The target was a stress-response A/B barrel domain-containing protein from Actinomycetota.

Target sequence: MNTPGSIVHVVMTQWRADAPSEAFAEIKAIIGRFQAEIPGIVSVVEGASVSTEGLESGFEWALVVTFESKAARDGYLDHPTHLPVAALIGKWAERVVVFDLSA

Starting nanobody (VHH) binder: EVQLVESGGGLVQPGGSLRLSCAASGRTLSALGNAWYRQAPGKGRELVAGINIDDETYYADSVKGRFTISRDNAKNTLYLQMNSLRPEDTAVYYCAAGHPYIFDLRGAEAGDFQYWGQGTLVTVSS

Predicted complex (target, then binder):
């Protein structure tokens, strides 16, 4: 259950055709450490689209992180556990969209 | 709020050296793509050097071998060491920072950077 002031941070990617499976495995492993290592995370979900509507517009994967506050989200953006995932996304994504909303 | 403040500009003779600094507050530079841009009178801004969140660097061909970008994470400060300066290096130099996904700085455009300093003037006078 989200509390007042919660932030939902959504990242979606379309991967480069040459992105290696090792990059996906590394991303998943590091994201698995987010909640334990980064203060103020309420929940973390990542995965491929399971939509049946066919409206992904080429996006293949999403990361959704719910933070208890704007301050927690801001700390995450600079947190050393997050930075290797940001680098891997930057290296291997063809397109990235990021959308933050208050919950 | 994020602020970038450049310093170290000035007047120098050809062949001389300057070190530019960019002190950042509000965000950690190592969590962002960082760059130095310059703008000569009557010209557009051009990318001079960049450093991504993996510490990989890029240099424009016109400055390669003469300029060095670096970052001191403890001081949250970006540097540009400029050696063997030439009159064509005369410009206002800008510190810029943008989102971490500007990973390949070779293709980065000025619009990829959300935060900009005020600029510091470098004059190389023959």
């Amino acid at each position: 259950m989200n509390t007042p002031g919660s932030i939902v941070h959504v990242v979606m990617t379309q991967w480069r055709a040459d992105a290696p499976s090792e990059a996906f495995a590394e991303i998943k492993a590091i994201i698995g450490r987010f909640q334990a290592e980064i203060p103020g995370i309420v929940s973390v979900v990542e995965g491929a689209s399971v939509s049946t509507e066919g409206l992904e517009s080429g996006f293949e994967w999403a990361l959704v992180v719910t933070f208890e506050s704007k301050a927690a989200r801001d700390g995450y953006l600079d947190h050393p556990t997050h930075l290797p995932v940001a680098a891997l996304i930057g290296k291997w994504a063809e397109r990235v969209v990021v959308f933050d909303l208050s919950a | 709020e994020v602020q970038l403040v450049e310093s170290g500009g000035g007047l120098v003779q050809p062949g001389g050296s300057l070190r530019l600094s960019c002190a950042a507050s509000g965000r950690t530079l190592s969590a962002l793509g960082n760059a130095w841009y310059r703008q000569a009178p009557g010209k557009g801004r051009e990318l001079v050097a960049g450093i991504n969140i993996d510490d990989e660097t890029y240099y424009a061909d016109s400055v390669k071998g003469r300029f060095t970008i670096s970052r001191d994470n403890a001081k949250n400060t970006l540097y540009l060491q400029m050696n063997s300066l030439r009159p064509e290096d005369t410009a206002v130099y800008y510190c810029a920072a943008g989102h971490p996904y500007i990973f390949d700085l070779r293709g980065a455009e000025a619009g990829d950077f959300q935060y900009w300093g005020q600029g510091t003037l470098v004059t190389v006078s023959s």

All structures and effects on binding described here were computational predictions, and none was measured.

In the first trial the binder underwent Phe103Glu, and its complex with the target was predicted to form far less readily. In the starting design, which remained the reference for comparison, this CDR3 phenylalanine rested against Ala87, Gly90 and Lys91 on a target helix. The glutamate variant could not be placed reliably. A charged carboxylate was probably a poor substitute for a flat ring on this surface, even with a lysine nearby.

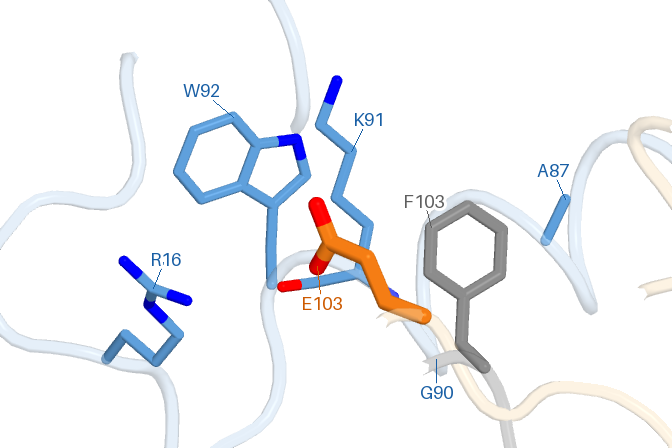
Phe103Glu laid onto the reference pose, with the old side chain gray, the new one orange, and target residues including Ala87, Gly90 and Lys91 blue. Dashes in these pictures mark polar contacts in a single prediction; the description keeps to bonds found in a majority of the models.

The Arg27Lys variant of trial 2, modelled in complex with the target, appeared to be a much weaker binder. Arg27, in CDR1, had packed against target Asp78 and formed a salt bridge with it, whereas lysine gave no dependable pose. Since both side chains are positive, the result suggested that arginine's reach or its broad guanidinium group mattered as well as its charge.

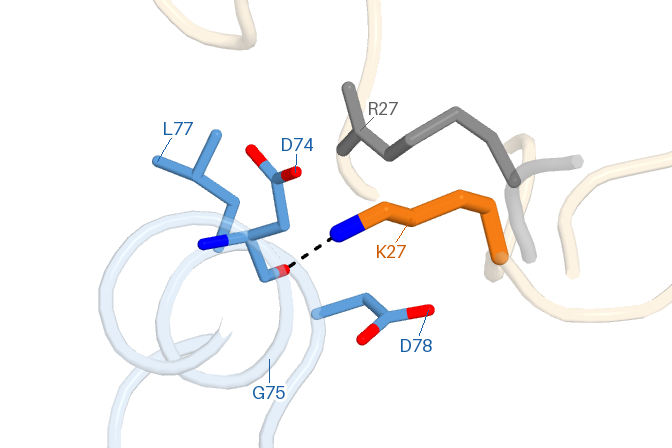
Arg27Lys beside target Asp74, Gly75, Leu77 and Asp78.

Trial 3 combined Pro100Leu, Tyr101Met and Phe103Val, and the variant was predicted to bind far worse. In the reference CDR3, Pro100 touched target Ala86, Tyr101 lay against Ala86, Ile89 and Val96, and Phe103 covered Ala87, Gly90 and Lys91. The variant's position on the target was uncertain. Losing the aromatic rings or the proline's backbone constraint could each have hurt, and the trial did not separate them.

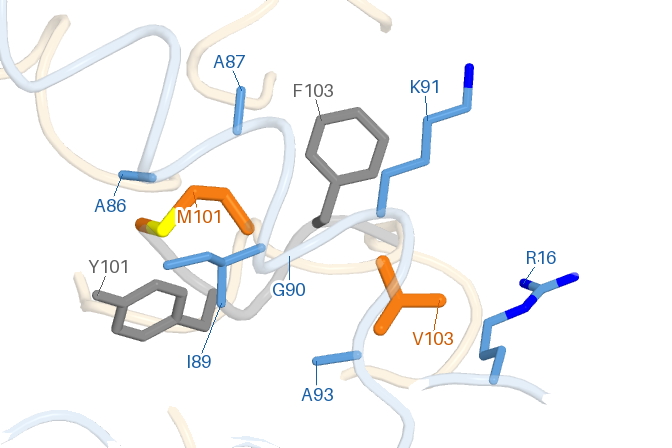
Tyr101Met and Phe103Val laid onto the reference pose, near target Ala86, Ala87, Ile89, Gly90 and Lys91.

Phe103Tyr, placed in the reference in trial 4, produced a large favorable shift in predicted binding. The tyrosine still lay on target Gly90 and Lys91 but no longer packed against Ala87. Glycine has no side chain, so a flat ring can settle close to the helix backbone there. No hydrogen bond to the target appeared for the added hydroxyl, however, and the contacts did not explain the gain. This variant became the reference.

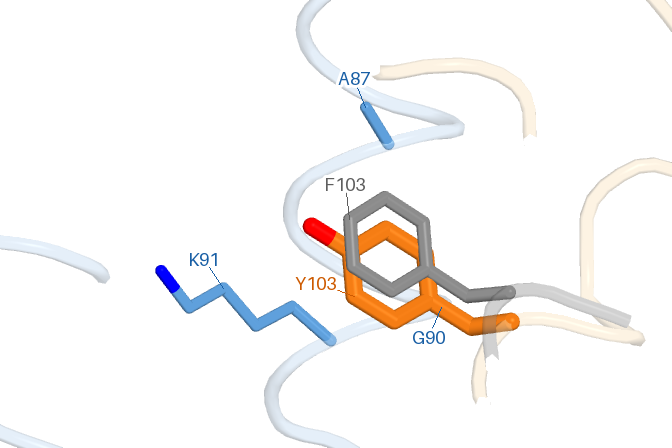
Phe103Tyr with target Ala87, Gly90 and Lys91.

Compared with that reference, the Glu109Arg variant of trial 5 ranked about equally for predicted binding. Neither side chain at this CDR3 position kept up any contact with the target, which probably explained why even a reversal of charge made so little difference. The change was not carried forward.

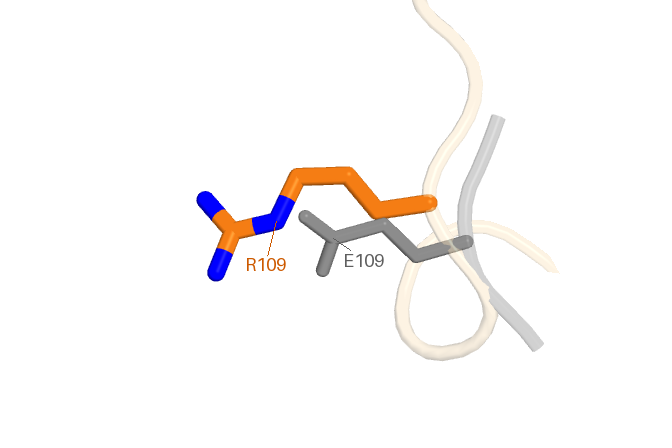
Glu109Arg, with no target residue near enough to be drawn.

With Ser30Val in trial 6, the complex was expected to form about as readily as before. Serine and valine alike only grazed target Leu83 from this CDR1 position. Binder Ile53, in CDR2, picked up packing against Leu83, but an additional contact did not amount to a better design, and the reference kept its serine.

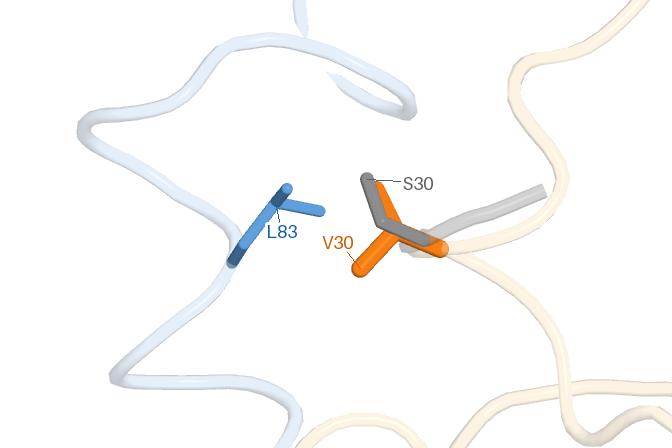
Ser30Val next to target Leu83.

In trial 7, the modelled Tyr101Ser variant seemed a far weaker binder. The tyrosine had spanned target Ala86 and Ile89 on the helix and Val96 on a strand, and with serine no reliable complex emerged. Those target side chains are all nonpolar, and a small polar residue probably could not cover the patch as the ring had.

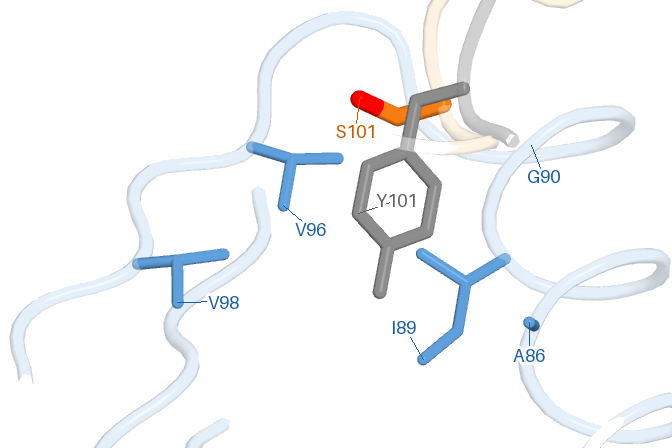
Tyr101Ser among target Ala86, Ile89, Gly90, Val96 and Val98.

The Tyr101Asn variant of trial 8 was computed to bind the target much worse. It too lacked a trustworthy pose. Asparagine is larger than serine, but its polar amide was presumably no replacement for the ring's packing against target Ala86, Ile89 and Val96. Both trials pointed to a need for a large, mostly hydrophobic side chain, and Tyr101 stayed.

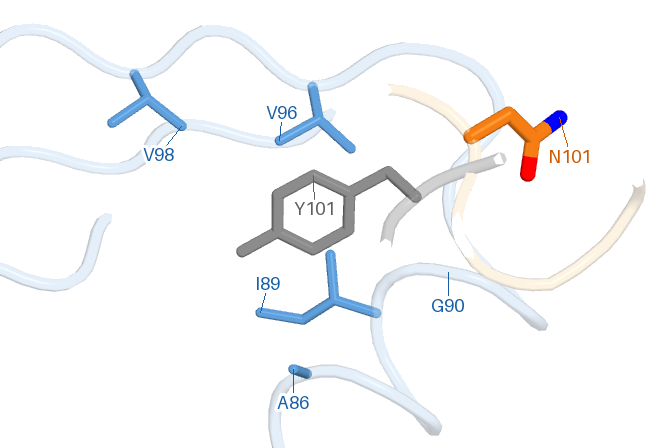
Tyr101Asn laid onto the reference pose, with target Ala86, Ile89, Gly90, Val96 and Val98.

Thr28Lys, Gly33Ala and Gly111Ser, introduced together in trial 9, shifted predicted binding favorably. In CDR1, Lys28 packed against target Asp78 and made a backbone hydrogen bond to it, just as threonine had. Binder positions 33, in CDR1, and 111, in CDR3, had no lasting target contact before or after. Replacing glycines can stiffen loops, but the contacts offered no explanation, and no single change could be credited. All three entered the reference.

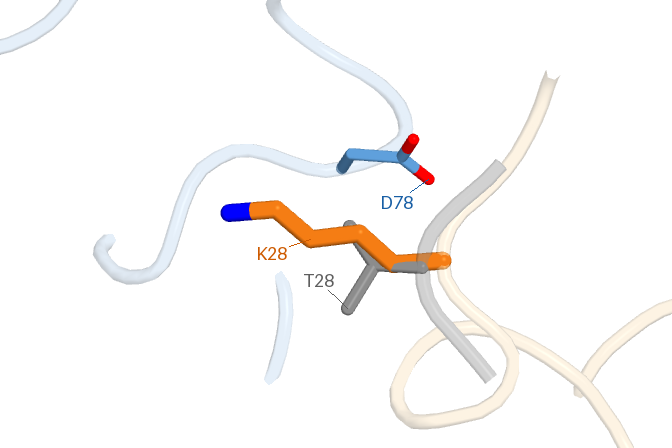
Thr28Lys beside target Asp78.

Trial 10 returned to Arg27Lys, which ranked far below the updated reference for predicted binding. Arg27 here packed against target Leu77 and Asp78 and formed its salt bridge with Asp78, whereas lysine merely brushed Leu77. The neighboring binder residue, Lys28, also lost its backbone hydrogen bond to Asp78, and new packing between binder Tyr101 and target Val98 did not compensate. Arginine, which was retained, seemed to help hold this stretch of CDR1 against the target.

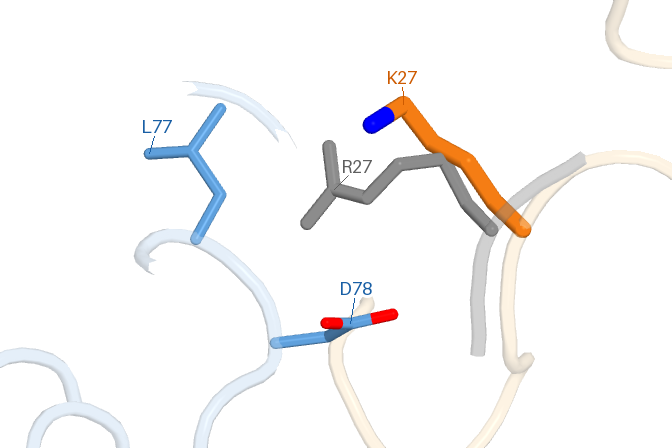
Arg27Lys with target Leu77 and Asp78.

When the binder underwent Tyr103Phe in trial 11, the complex was predicted to form less readily. Phenylalanine regained the contact with target Ala87 while keeping Gly90 and Lys91, so touching more residues was no guide to the outcome. The reversal agreed with trial 4 in favoring the hydroxyl, though its role remained unexplained, and Tyr103 was kept.

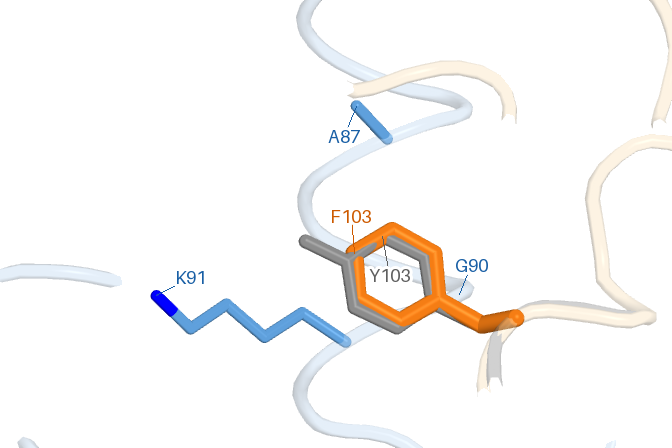
Tyr103Phe against target Ala87, Gly90 and Lys91.

Ser30Val was modelled again in trial 12, and the variant appeared to be a stronger binder. Valine, like serine, made only glancing contact with target Leu83, but binder Ile53 gained packing against target Ala86. The same change had been neutral before Thr28Lys, Gly33Ala and Gly111Ser were present, so its effect seemed to depend on the surrounding sequence, perhaps through a small adjustment in how the loops sat. Val30 joined the reference.

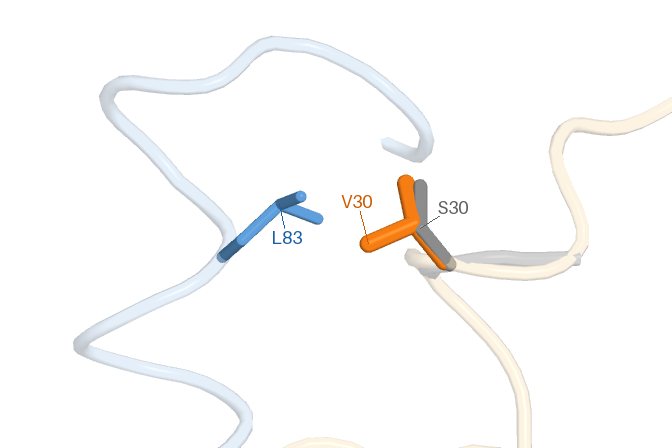
Ser30Val alongside target Leu83.

The Arg27Ser variant of trial 13 was expected to bind far worse. Serine formed a hydrogen bond with target Asp78, but gave up arginine's salt bridge and its packing against Leu77 and Asp78. Binder Tyr101 again gained contact with target Val98 without rescuing the design. A short, neutral hydrogen-bond donor apparently supplied only part of what arginine offered.

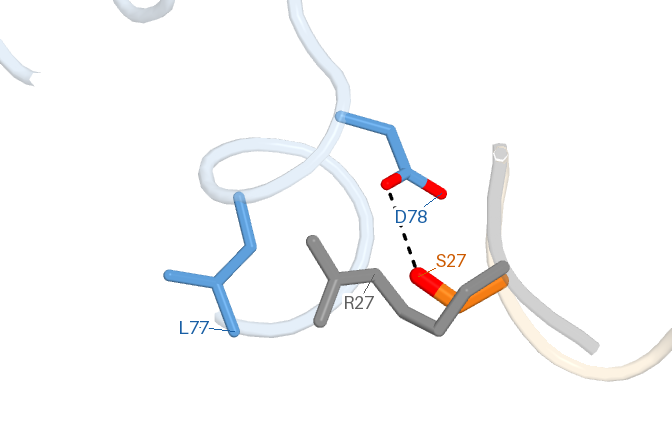
Arg27Ser near target Leu77 and Asp78.

Val30Thr, Ala31Val and Tyr101Thr, placed in the reference in trial 14, caused a large unfavorable shift in computed binding. Beforehand, binder Val30 had skimmed target Leu83, Ala31 had rested on target Asp78, and Tyr101 had covered target Ala86, Ile89, Gly90 and Val96. Afterward the binder could not be positioned with any certainty. Trials 7 and 8 made the loss of Tyr101 a plausible cause, although the CDR1 changes may also have contributed.

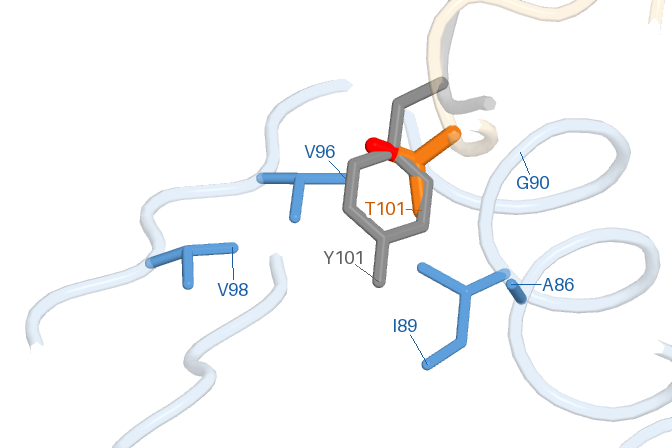
Tyr101Thr with target Ala86, Ile89, Gly90, Val96 and Val98.

Trial 15 combined Arg27Trp, Lys28Thr and Asp54Trp, and ranked much lower than the reference for predicted binding. Binder Arg27 and Lys28 had both engaged target Asp78, while Asp54, in CDR2, had only just reached target Ala87. The variant yielded no reliable arrangement to inspect. Tryptophan cannot make arginine's salt bridge, and the bulky new rings may have been hard to accommodate, but the effects of the three changes could not be told apart.

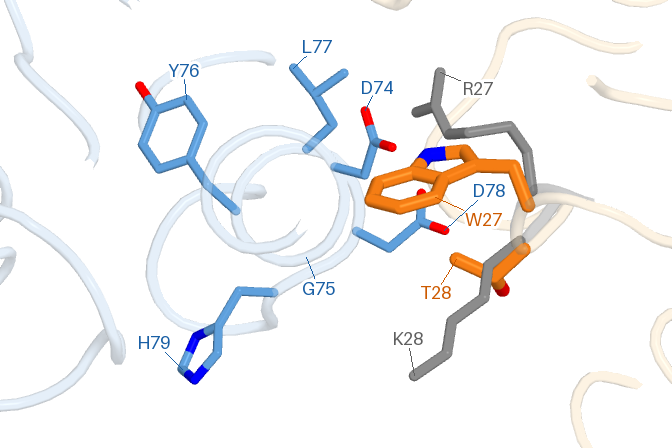
Arg27Trp and Lys28Thr laid onto the reference pose, beside the target stretch from Asp74 to His79.

With Tyr103Ala in trial 16, the complex was computed to form much less readily. Where tyrosine had lain across target Gly90 and Lys91, alanine scarcely reached Gly90, and binder Ile53 lost its packing against target Ala86. A methyl group was probably too small to cover this part of the helix, and the effect seemed to extend to CDR2.

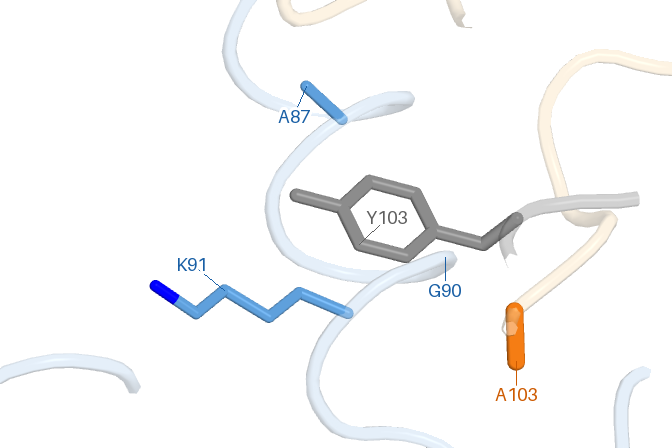
Tyr103Ala beside target Ala87, Gly90 and Lys91.

The Arg27Ile variant, modelled with the target in trial 17, looked like a far weaker binder. Isoleucine kept none of arginine's contacts with target Leu77 and Asp78 and made no steady new ones. Binder Lys28 also lost its backbone hydrogen bond to Asp78, and Ile53 its packing against target Ala86. A shorter, branched hydrophobic side chain apparently had neither the reach nor the charge for this site.

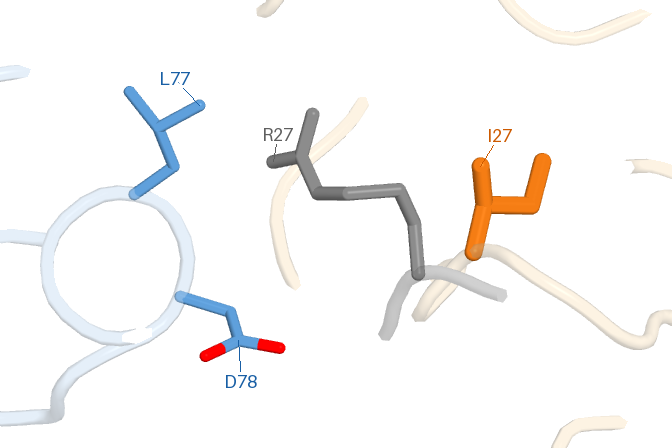
Arg27Ile with target Leu77 and Asp78.

In trial 18, the Tyr103Arg variant was predicted to bind much worse. Arginine left target Gly90 and Lys91 and formed a salt bridge with target Glu94, but it also packed against target Arg16, bringing like charges together. Binder Ile53 again lost its contact with target Ala86. Repulsion and the missing ring packing probably outweighed the new salt bridge, and the reference was unchanged.

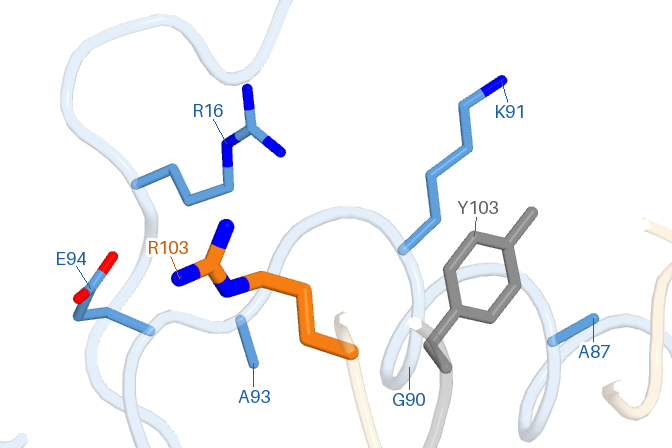
Tyr103Arg among target residues including Arg16, Gly90, Lys91 and Glu94.

The best design overall was the reference established in trial 12, carrying Thr28Lys, Ser30Val, Gly33Ala, Phe103Tyr and Gly111Ser. It ranked far above the starting design for predicted binding, and its interface was modelled with confidence.

Final binder sequence: EVQLVESGGGLVQPGGSLRLSCAASGRKLVALANAWYRQAPGKGRELVAGINIDDETYYADSVKGRFTISRDNAKNTLYLQMNSLRPEDTAVYYCAAGHPYIYDLRGAEASDFQYWGQGTLVTVSS

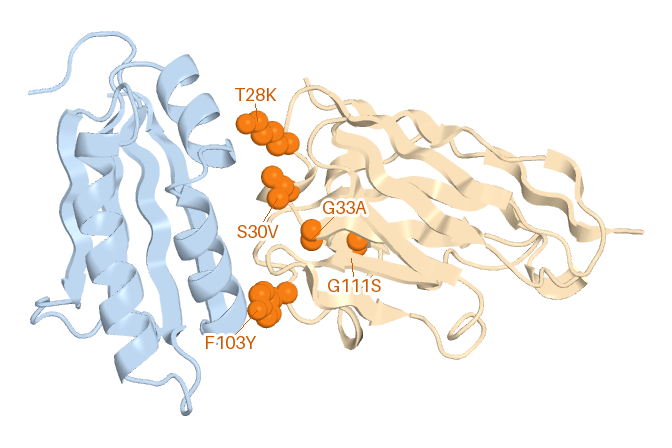
The whole final complex, with the target pale blue, the binder pale orange and the side chains that differ from the start as orange spheres.

Taken together, the predictions favored a binder that held target Asp78 with CDR1 and laid aromatic CDR3 side chains along the helix from Ala86 to Lys91. Binder position 27 called for arginine, which combined a salt bridge to Asp78 with packing against Leu77, while the backbone of position 28 added a hydrogen bond to Asp78. Position 101 did best with tyrosine, spread over target Ala86, Ile89, Gly90 and Val96. Position 103 needed an aromatic ring over target Gly90 and Lys91, with tyrosine preferred to phenylalanine. Binder Ala31, Ile53 and Pro100 supplied further packing, though none was changed alone.

Around this core, the predictions favored Lys28, Ala33 and Ser111 as a group, and Val30 once that group was present. They argued against lysine, serine or isoleucine at position 27, small polar residues at 101, and small or charged residues at 103, even where a replacement offered a hydrogen bond or salt bridge of its own.